# Pairing a Minibinder with a Strand of Holo-[acyl-carrier-protein] Synthase

Start with one acidic residue: an aspartate in the middle of a target strand, with its charge facing the binder and greasy neighbours on both sides. The target is holo-[acyl-carrier-protein] synthase from Clostridia, and the binder is a 65-residue minibinder. Every structure and every effect on binding described here is a computed estimate, and no experiment has tested any of them.

Target sequence: MLIGADILDLERIKIIERKKSILCRLFTPLELESTVKLNYREKIITLGSMLAAKEAVAKALGTGFTDTIGTQDIQIIINENGERKIEFLNTAKSFADELGVTEAHLTIDTENKLVVALVALERGFFI

Starting binder sequence: QPLLKRYVVKLPGGGSFSYPEDVTPEALEALLRMLEELKKKTKDPEVIKRYDEYIEAVKEALKKL

Predicted structure:
């Protein structure tokens, strides 16, 4: 079991959201597209939730963000029921496979102006 | 980075969590609740021990507020 967590100030997201170049560097096109229909408050919370989740994943992997595994390599999917899921892309997928990751759990809560993200990665390579 | 007043707690068995210097007790308590809920979903004593290690580290951070 690999565990990582991150607590993120939504005021940071308000600053990031005003700068399109930074926004496009931190989030995938699919993630940004998922925010198009949201009002401003919902957009800030969603972007903050996604970034906190990405940070928590990087901590669970033990790498943080590097030249090899960046924010674009960890994608947060919002499915039809509003549930948020982790997708490992590119080098992050290869690294998660090397670690034997078989399942990922993501829990996110917003507390006032803070987002709390917890990631737990199951490993099934025992034996 | 201009927002770098953040604390990172690394755990002896691996893994970490981080939070801003101005974190609230309520945010750390939310993290504790999330960890407790995940712990309830397993009966594996090694996994339970891992969750307990993280829970204790979050409790230590909470005490310092």
């Amino acid at each position: 079991m690999l565990i990582g967590a991150d607590i993120l100030d939504l005021e940071r997201i308000k600053i990031i959201e005003r700068k399109k170049s930074i926004l496009c560097r931190l989030f995938t096109p699919l993630e940004l597209e998922s925010t198009v229909k949201l009002n401003y408050r919902e957009k800030i919370i969603t972007l903050g939730s996604m970034l906190a989740a990405k940070e928590a994943v990087a901590k669970a992997l033990g790498t943080g963000f590097t030249d090899t595994i960046g924010t674009q390599d960890i994608q947060i999917i919002i499915n039809e029921n509003g549930e948020r899921k982790i997708e490992f892309l590119n080098t992050a997928k290869s690294f998660a496979d090397e670690l034997g990751v078989t399942e990922a759990h993501l829990t996110i809560d917003t507390e006032n102006k803070l987002v709390v993200a917890l990631v737990a990665l199951e490993r099934g390579f025992f034996i | 980075q201009p927002l770098l007043k953040r604390y990172v707690v690394k755990l002896p068995g691996g893994g970490s969590f981080s939070y801003p210097e101005d974190v609230t007790p309520e945010a750390l308590e939310a993290l504790l609740r999330m960890l407790e809920e995940l712990k309830k979903k397993t009966k594996d004593p090694e996994v339970i021990k891992r969750y307990d290690e993280y829970i204790e580290a979050v409790k230590e951070a909470l005490k310092k507020l």

That aspartate is the target's D6. In the starting model, the binder's R6 forms a salt bridge with it, and the binder's S18 hydrogen-bonds to it and to the target's K59. The backbones of binder residues S16 and S18 pair with the target strand at A5 and I7. Beside this strand, binder helix 1 lays L31, M34, L35 and L38 over a greasy patch that includes the target's V116 and L118. Binder helix 2 brings V47, Y51 and Y54 to the target's M1 and I3. So the site asks for charge, strand pairing and greasy cover, all close together.

Variant 1. The changes are R to K at position 6 and F to L at position 17, both in the binder's strands. Together they are predicted to be strongly damaging. K6 keeps the salt bridge with the target's D6 but loses R6's hydrogen bond to the backbone of I7. L17 only grazes A5, which F17 covered. A smaller, non-aromatic side chain probably covers less here, though the pair leaves the blame shared.

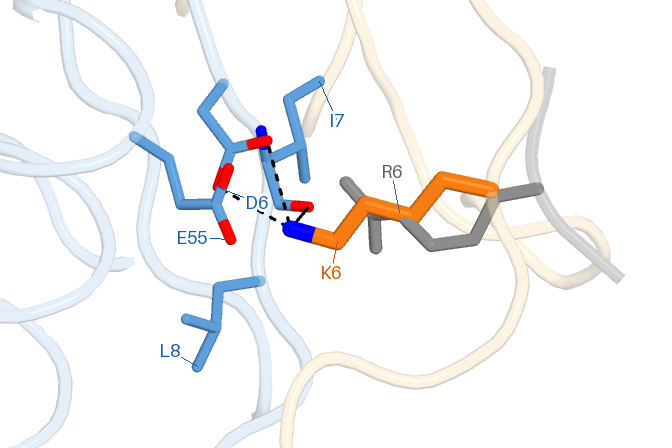
Close-up of R6K, with the old side chain in gray, the new one in orange and the target's D6, I7, L8 and E55 in blue. Each close-up shows one of several predicted models, with close polar atoms joined by dashes; the text counts only contacts that most of the models share.

Variant 2. Here F becomes H at position 17, and D becomes H at position 22, in the loop before helix 1. The predicted effect is strongly negative. Before the changes, F17 sits on the target's A5, and D22 lies near D9, negative beside negative. The model gives no reliable placement for the variant, so its new contacts can't be read. Histidine is more polar than phenylalanine, which may suit A5 poorly.

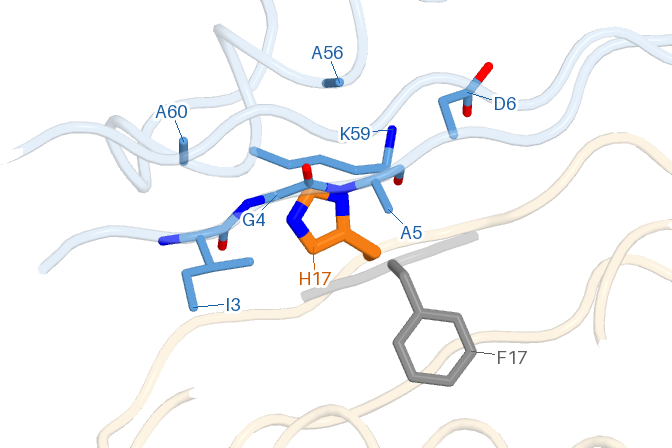
Close-up of F17H, the variant laid onto the earlier design's pose, with the target's I3, G4, A5, D6, A56, K59 and A60.

Variant 3. A single change, T to E at position 42, falls in the loop between the binder's helices. It is predicted to diminish binding greatly. T42 has no lasting contact with the target, and E42 merely brushes M1. Elsewhere, A27 gains contact with the target's L114, and L28 with I7. Nothing in these contacts explains so large a drop.

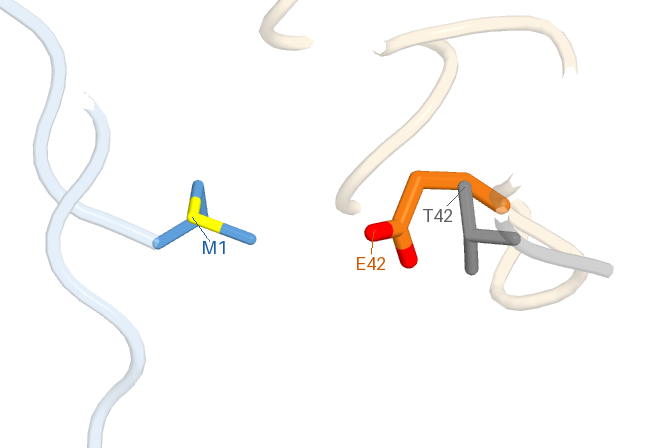
Close-up of T42E beside the target's M1.

Variant 4. R to K at position 33, in helix 1, is joined by V to I at position 47, in helix 2. The variant is predicted to bind far more weakly. Position 33 has no steady target contact before or after, and I47 still covers the target's M1, as V47 did. T24 and A27 even pick up L114, and Y54 hydrogen-bonds to the backbone of I3. The contacts leave this loss unexplained.

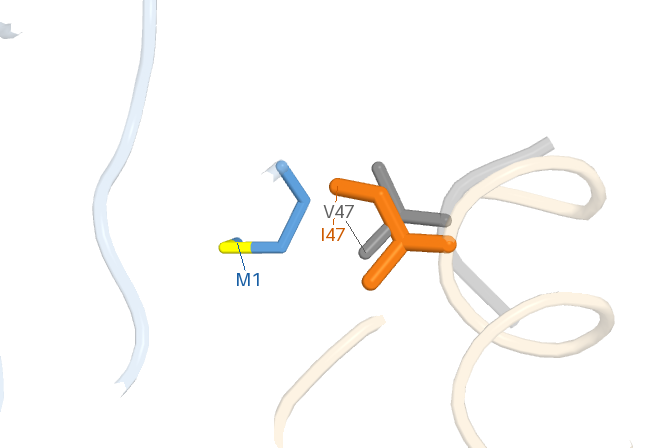
Close-up of V47I beside the target's M1.

Variant 5. The changes are S to T at position 18, in the pairing strand, and M to D at position 34, in helix 1. The modelled interface deteriorates badly. S18 had paired with A5 and I7 and hydrogen-bonded to D6 and K59, while M34 covered T107, I108, D109, V116 and L118. The new placement is too uncertain to compare. A negative charge in M34's largely greasy surroundings, with the target's D109 nearby, is a likely problem, but S18T may contribute.

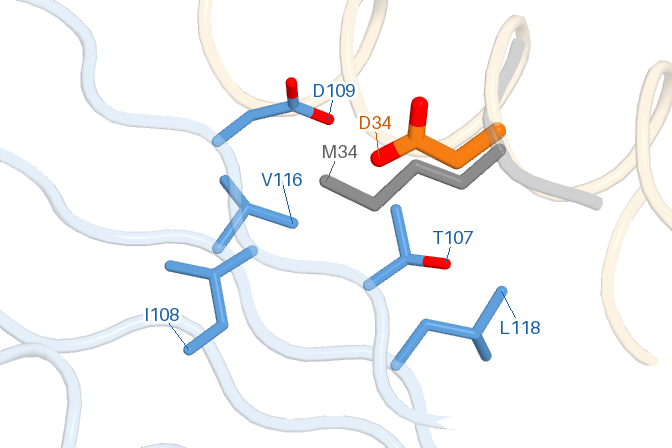
Close-up of M34D with the target's T107, I108, D109, V116 and L118.

Variant 6. L becomes G at position 4, in the loop before the first strand, together with T to E at position 42. This pair is predicted to be advantageous, and both changes are carried forward. G4 and E42 themselves only graze the target's R12 and M1. The gains are next door: P2 reaches I16, L3 reaches L8 and L51, and R6 no longer crowds the like-charged R12. Small glycine may let this loop settle better. T42E alone was predicted to be damaging, so L4G matters at least in its company; L4G alone is untested.

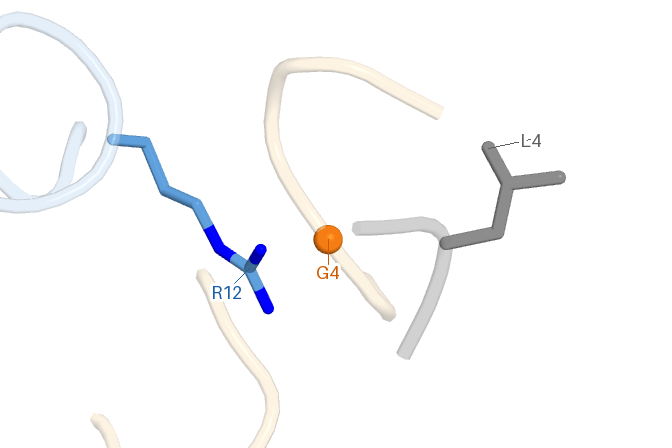
Close-up of L4G, the old binder laid onto the new pose, with the target's R12.

Variant 7. In helix 1, A becomes S at position 27 and L becomes R at position 31. The predicted effect is strongly negative. In the best design so far, A27 touches the target's I7 and L114, and L31 covers A5, V116 and L118. The variant's pose can't be trusted, so no new contacts can be named. Putting a charged arginine against that greasy patch is the likelier fault, though the changes aren't separated.

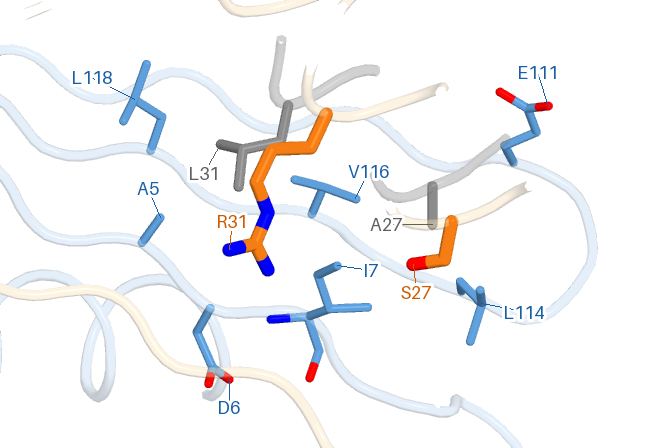
Close-up of L31R and A27S with the target's A5, D6, I7, E111, L114, V116 and L118.

Variant 8. Helix 1 changes again, with A to L at position 27 and L to I at position 38. This is predicted to be highly damaging. A27 sits against the target's I7 and L114, and L38 against L118, but the model can't settle where their replacements go. Leucine is much bulkier than alanine and may crowd position 27. What L38I adds to the loss is unknown.

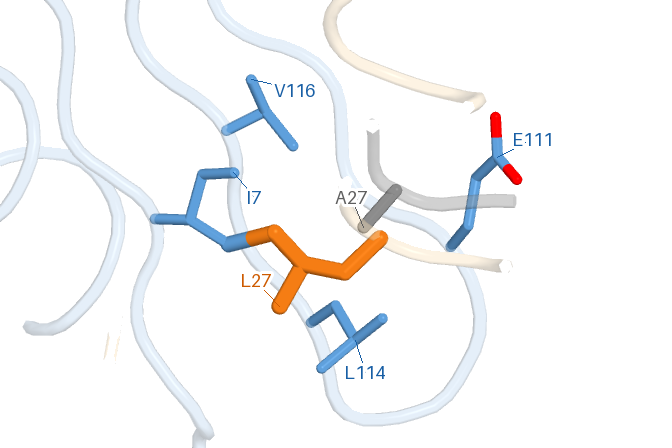
Close-up of A27L with the target's I7, E111, L114 and V116.

Variant 9. P to L at position 20, at the end of the pairing strand, comes with A to R at position 30 in helix 1. Binding is predicted to be much weaker. P20 had rested on the target's I7, and A30 on E111. Arginine's positive charge might seem welcome near E111, yet the variant yields no dependable pose. Its size may be a burden, but P20L could equally be at fault.

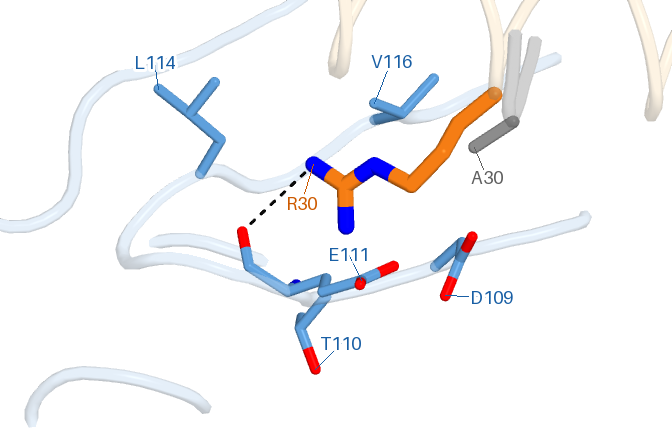
Close-up of A30R with the target's D109, T110, E111, L114 and V116.

Variant 10. One change, Y to M at position 51 in helix 2, is predicted to be tolerated, with essentially no shift in binding. The best design so far keeps Y51. M51 still covers the target's I3, while L38 trades L118 for A120 and L3 lets go of L51. Both side chains are large enough to cover I3, which may be why the swap costs little.

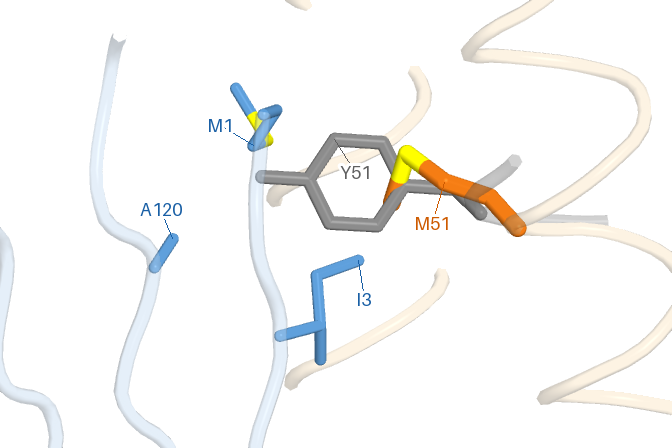
Close-up of Y51M with the target's M1, I3 and A120.

Variant 11. V to F at position 23, in the loop before helix 1, is paired with L to M at position 35 within that helix. The variant is predicted to bind far more weakly. V23 had touched the target's I7, and L35 had covered L118. With no clear pose to examine, the cause stays open; phenylalanine's extra bulk in the loop is one candidate.

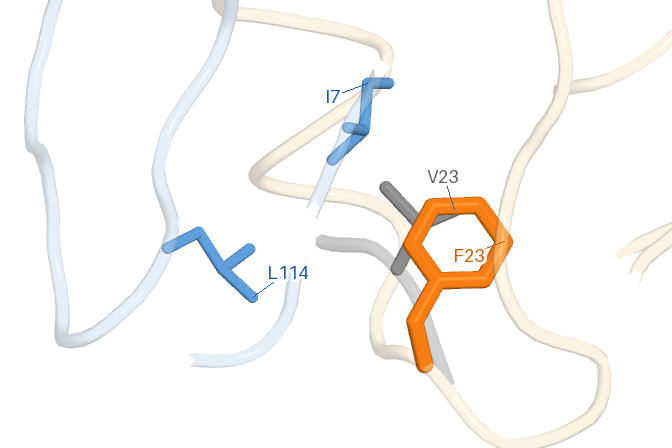
Close-up of V23F with the target's I7 and L114.

Variant 12. D to N at position 22, in the same loop, is the only change, and it is predicted to boost binding. It joins the best design so far. D22 had placed its negative charge near the target's D9, which is also negative. N22 instead hydrogen-bonds to D9. Removing the repulsion while keeping a polar side chain is the probable reason.

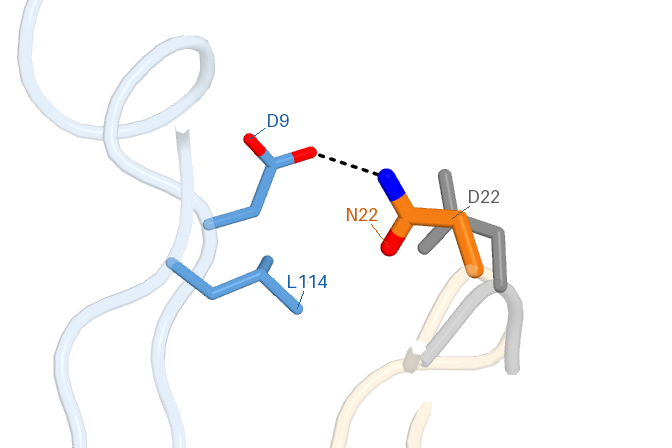
Close-up of D22N with the target's D9 and L114.

Variant 13. The changes are L to F at position 38, in helix 1, and Y to H at position 54, in helix 2. The modelled interface improves, and both are kept. F38 spreads over the target's H105, T107, L118 and A120, where L38 reached only L118. H54 keeps I3 but loses Y54's contact with A5 and the hydrogen bond to its backbone. The broader aromatic cover at position 38 probably helps, although the pair hides each change's share.

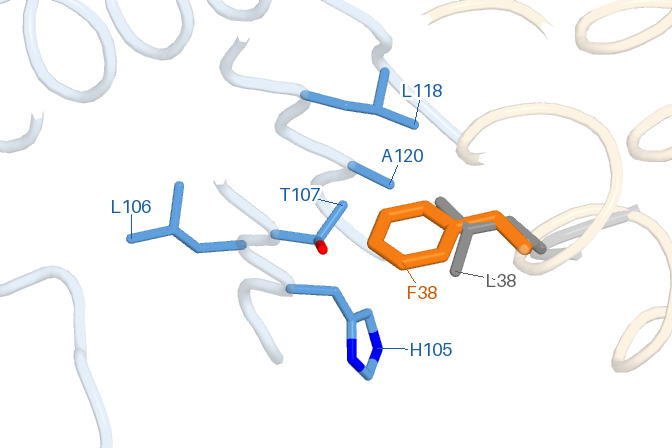
Close-up of L38F with the target's H105, L106, T107, L118 and A120.

Variant 14. S becomes Y at position 18, and L becomes M at position 35. The predicted effect is strongly negative. S18's strand pairing and its hydrogen bonds to the target's D6 and K59 give way to glancing contact, while M35 still covers L118. F17 and L31 gain I7, but P2 loses I16, L3 loses L8, and R6 loses its hydrogen bond to I7's backbone. Tyrosine is probably too big for serine's place, though L35M isn't cleared.

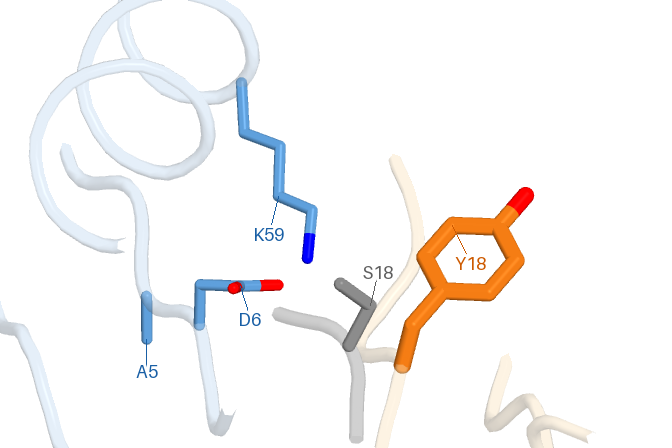
Close-up of S18Y with the target's A5, D6 and K59.

Variant 15. Two tryptophans arrive: A to W at position 30 and Y to W at position 51. They are predicted to be very damaging, despite touching more of the target. W30 reaches T110, E111 and V116, and W51 adds L118 and A120 to M1 and I3. Meanwhile A27 loses L114, R33 loses its salt bridge with E111, and F38 loses T107. The added bulk may disturb these neighbours, but neither tryptophan can be singled out.

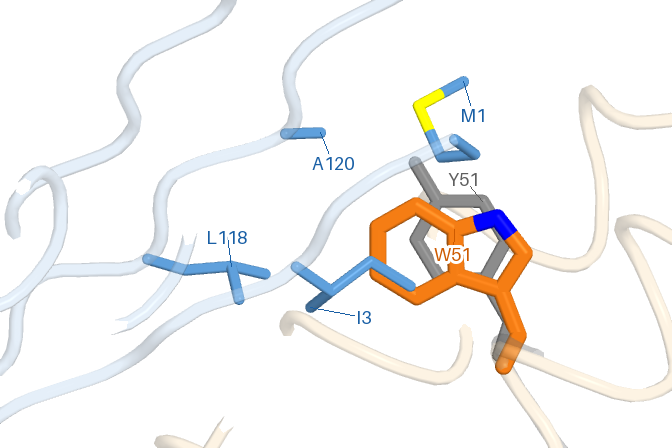
Close-up of Y51W with the target's M1, I3, L118 and A120.

Variant 16. P to I at position 20 accompanies R to Q at position 50, in helix 2. The pair is predicted to diminish binding severely. I20 leaves the target's greasy I7 for charged D9, a poor match for its chemistry and a possible reason for the loss. Q50 gains a hydrogen bond to the backbone of M1. Yet P2 loses I16, L3 loses L8 and L51, and R6 now sits near like-charged K59.

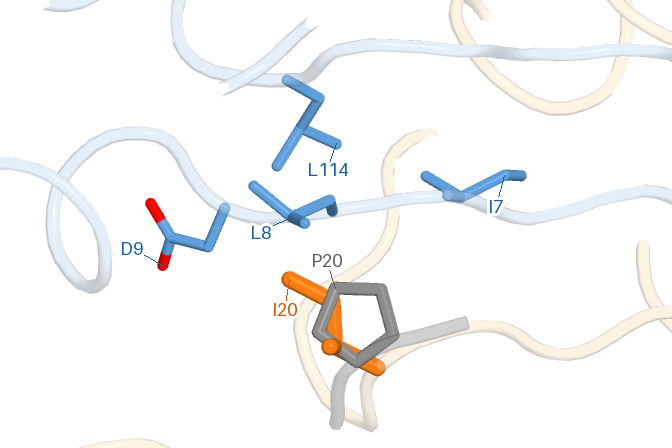
Close-up of P20I with the target's I7, L8, D9 and L114.

Variant 17. S to A at position 16, in the pairing strand, is predicted to be neutral, so the best design so far stands. The backbone pairing with the target's A5 survives, and both A16 and S18 now rest against K59. The serine's hydroxyl seems to matter little, presumably because the main contact here comes from the backbone.

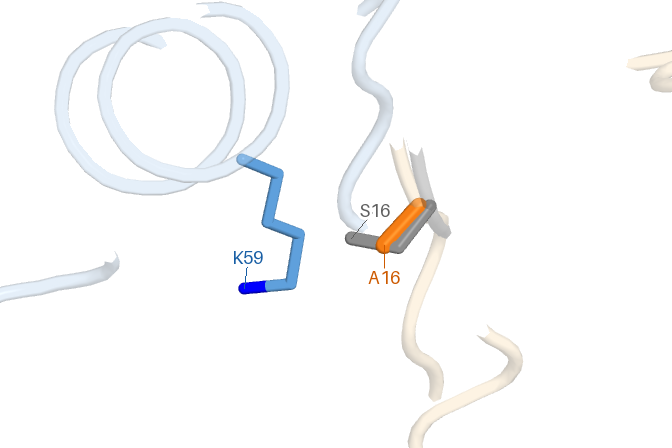
Close-up of S16A with the target's K59.

The overall best is therefore the design from variant 13, carrying L4G, D22N, L38F, T42E and Y54H. It is predicted to bind far more tightly than the start.

Final binder sequence: QPLGKRYVVKLPGGGSFSYPENVTPEALEALLRMLEEFKKKEKDPEVIKRYDEHIEAVKEALKKL

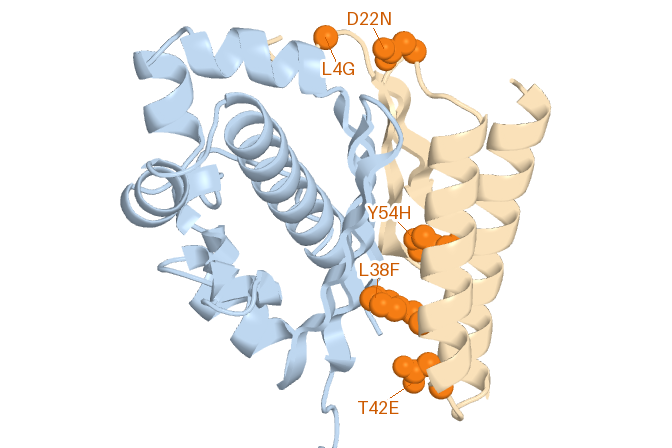
The whole final complex, with the target in pale blue, the binder in pale orange and the side chains that differ from the start as orange spheres.

What does this target want from a binder? Along its strand, the predictions favor backbone pairing with A5 and I7, and a small serine at binder position 18 to reach D6 and K59. Threonine and tyrosine there both fall in paired changes. Position 16 accepts serine or alanine. Arginine at position 6 suits D6, and phenylalanine at position 17 suits A5, but their replacements also failed in company. Near D9, neutral, polar asparagine at position 22 is the clearest lesson, because that change was tested alone.

On helix 1, the predictions favor small alanines at positions 27 and 30, greasy side chains at 31, 34 and 35, and a broad aromatic at 38. On helix 2, position 51 wants a large side chain over I3, and tyrosine and methionine serve about equally. Proline at position 20 looks worth keeping, and glycine at position 4 works alongside glutamate at 42, which fares badly without it.

Avoid negative charge beside D9, charge within the greasy patch, and bulk where the helix runs close to the target. Most of these warnings come from paired changes, so treat them as leads to test one at a time. More contact alone is no guarantee: the two tryptophans gained plenty and were still predicted to be damaging.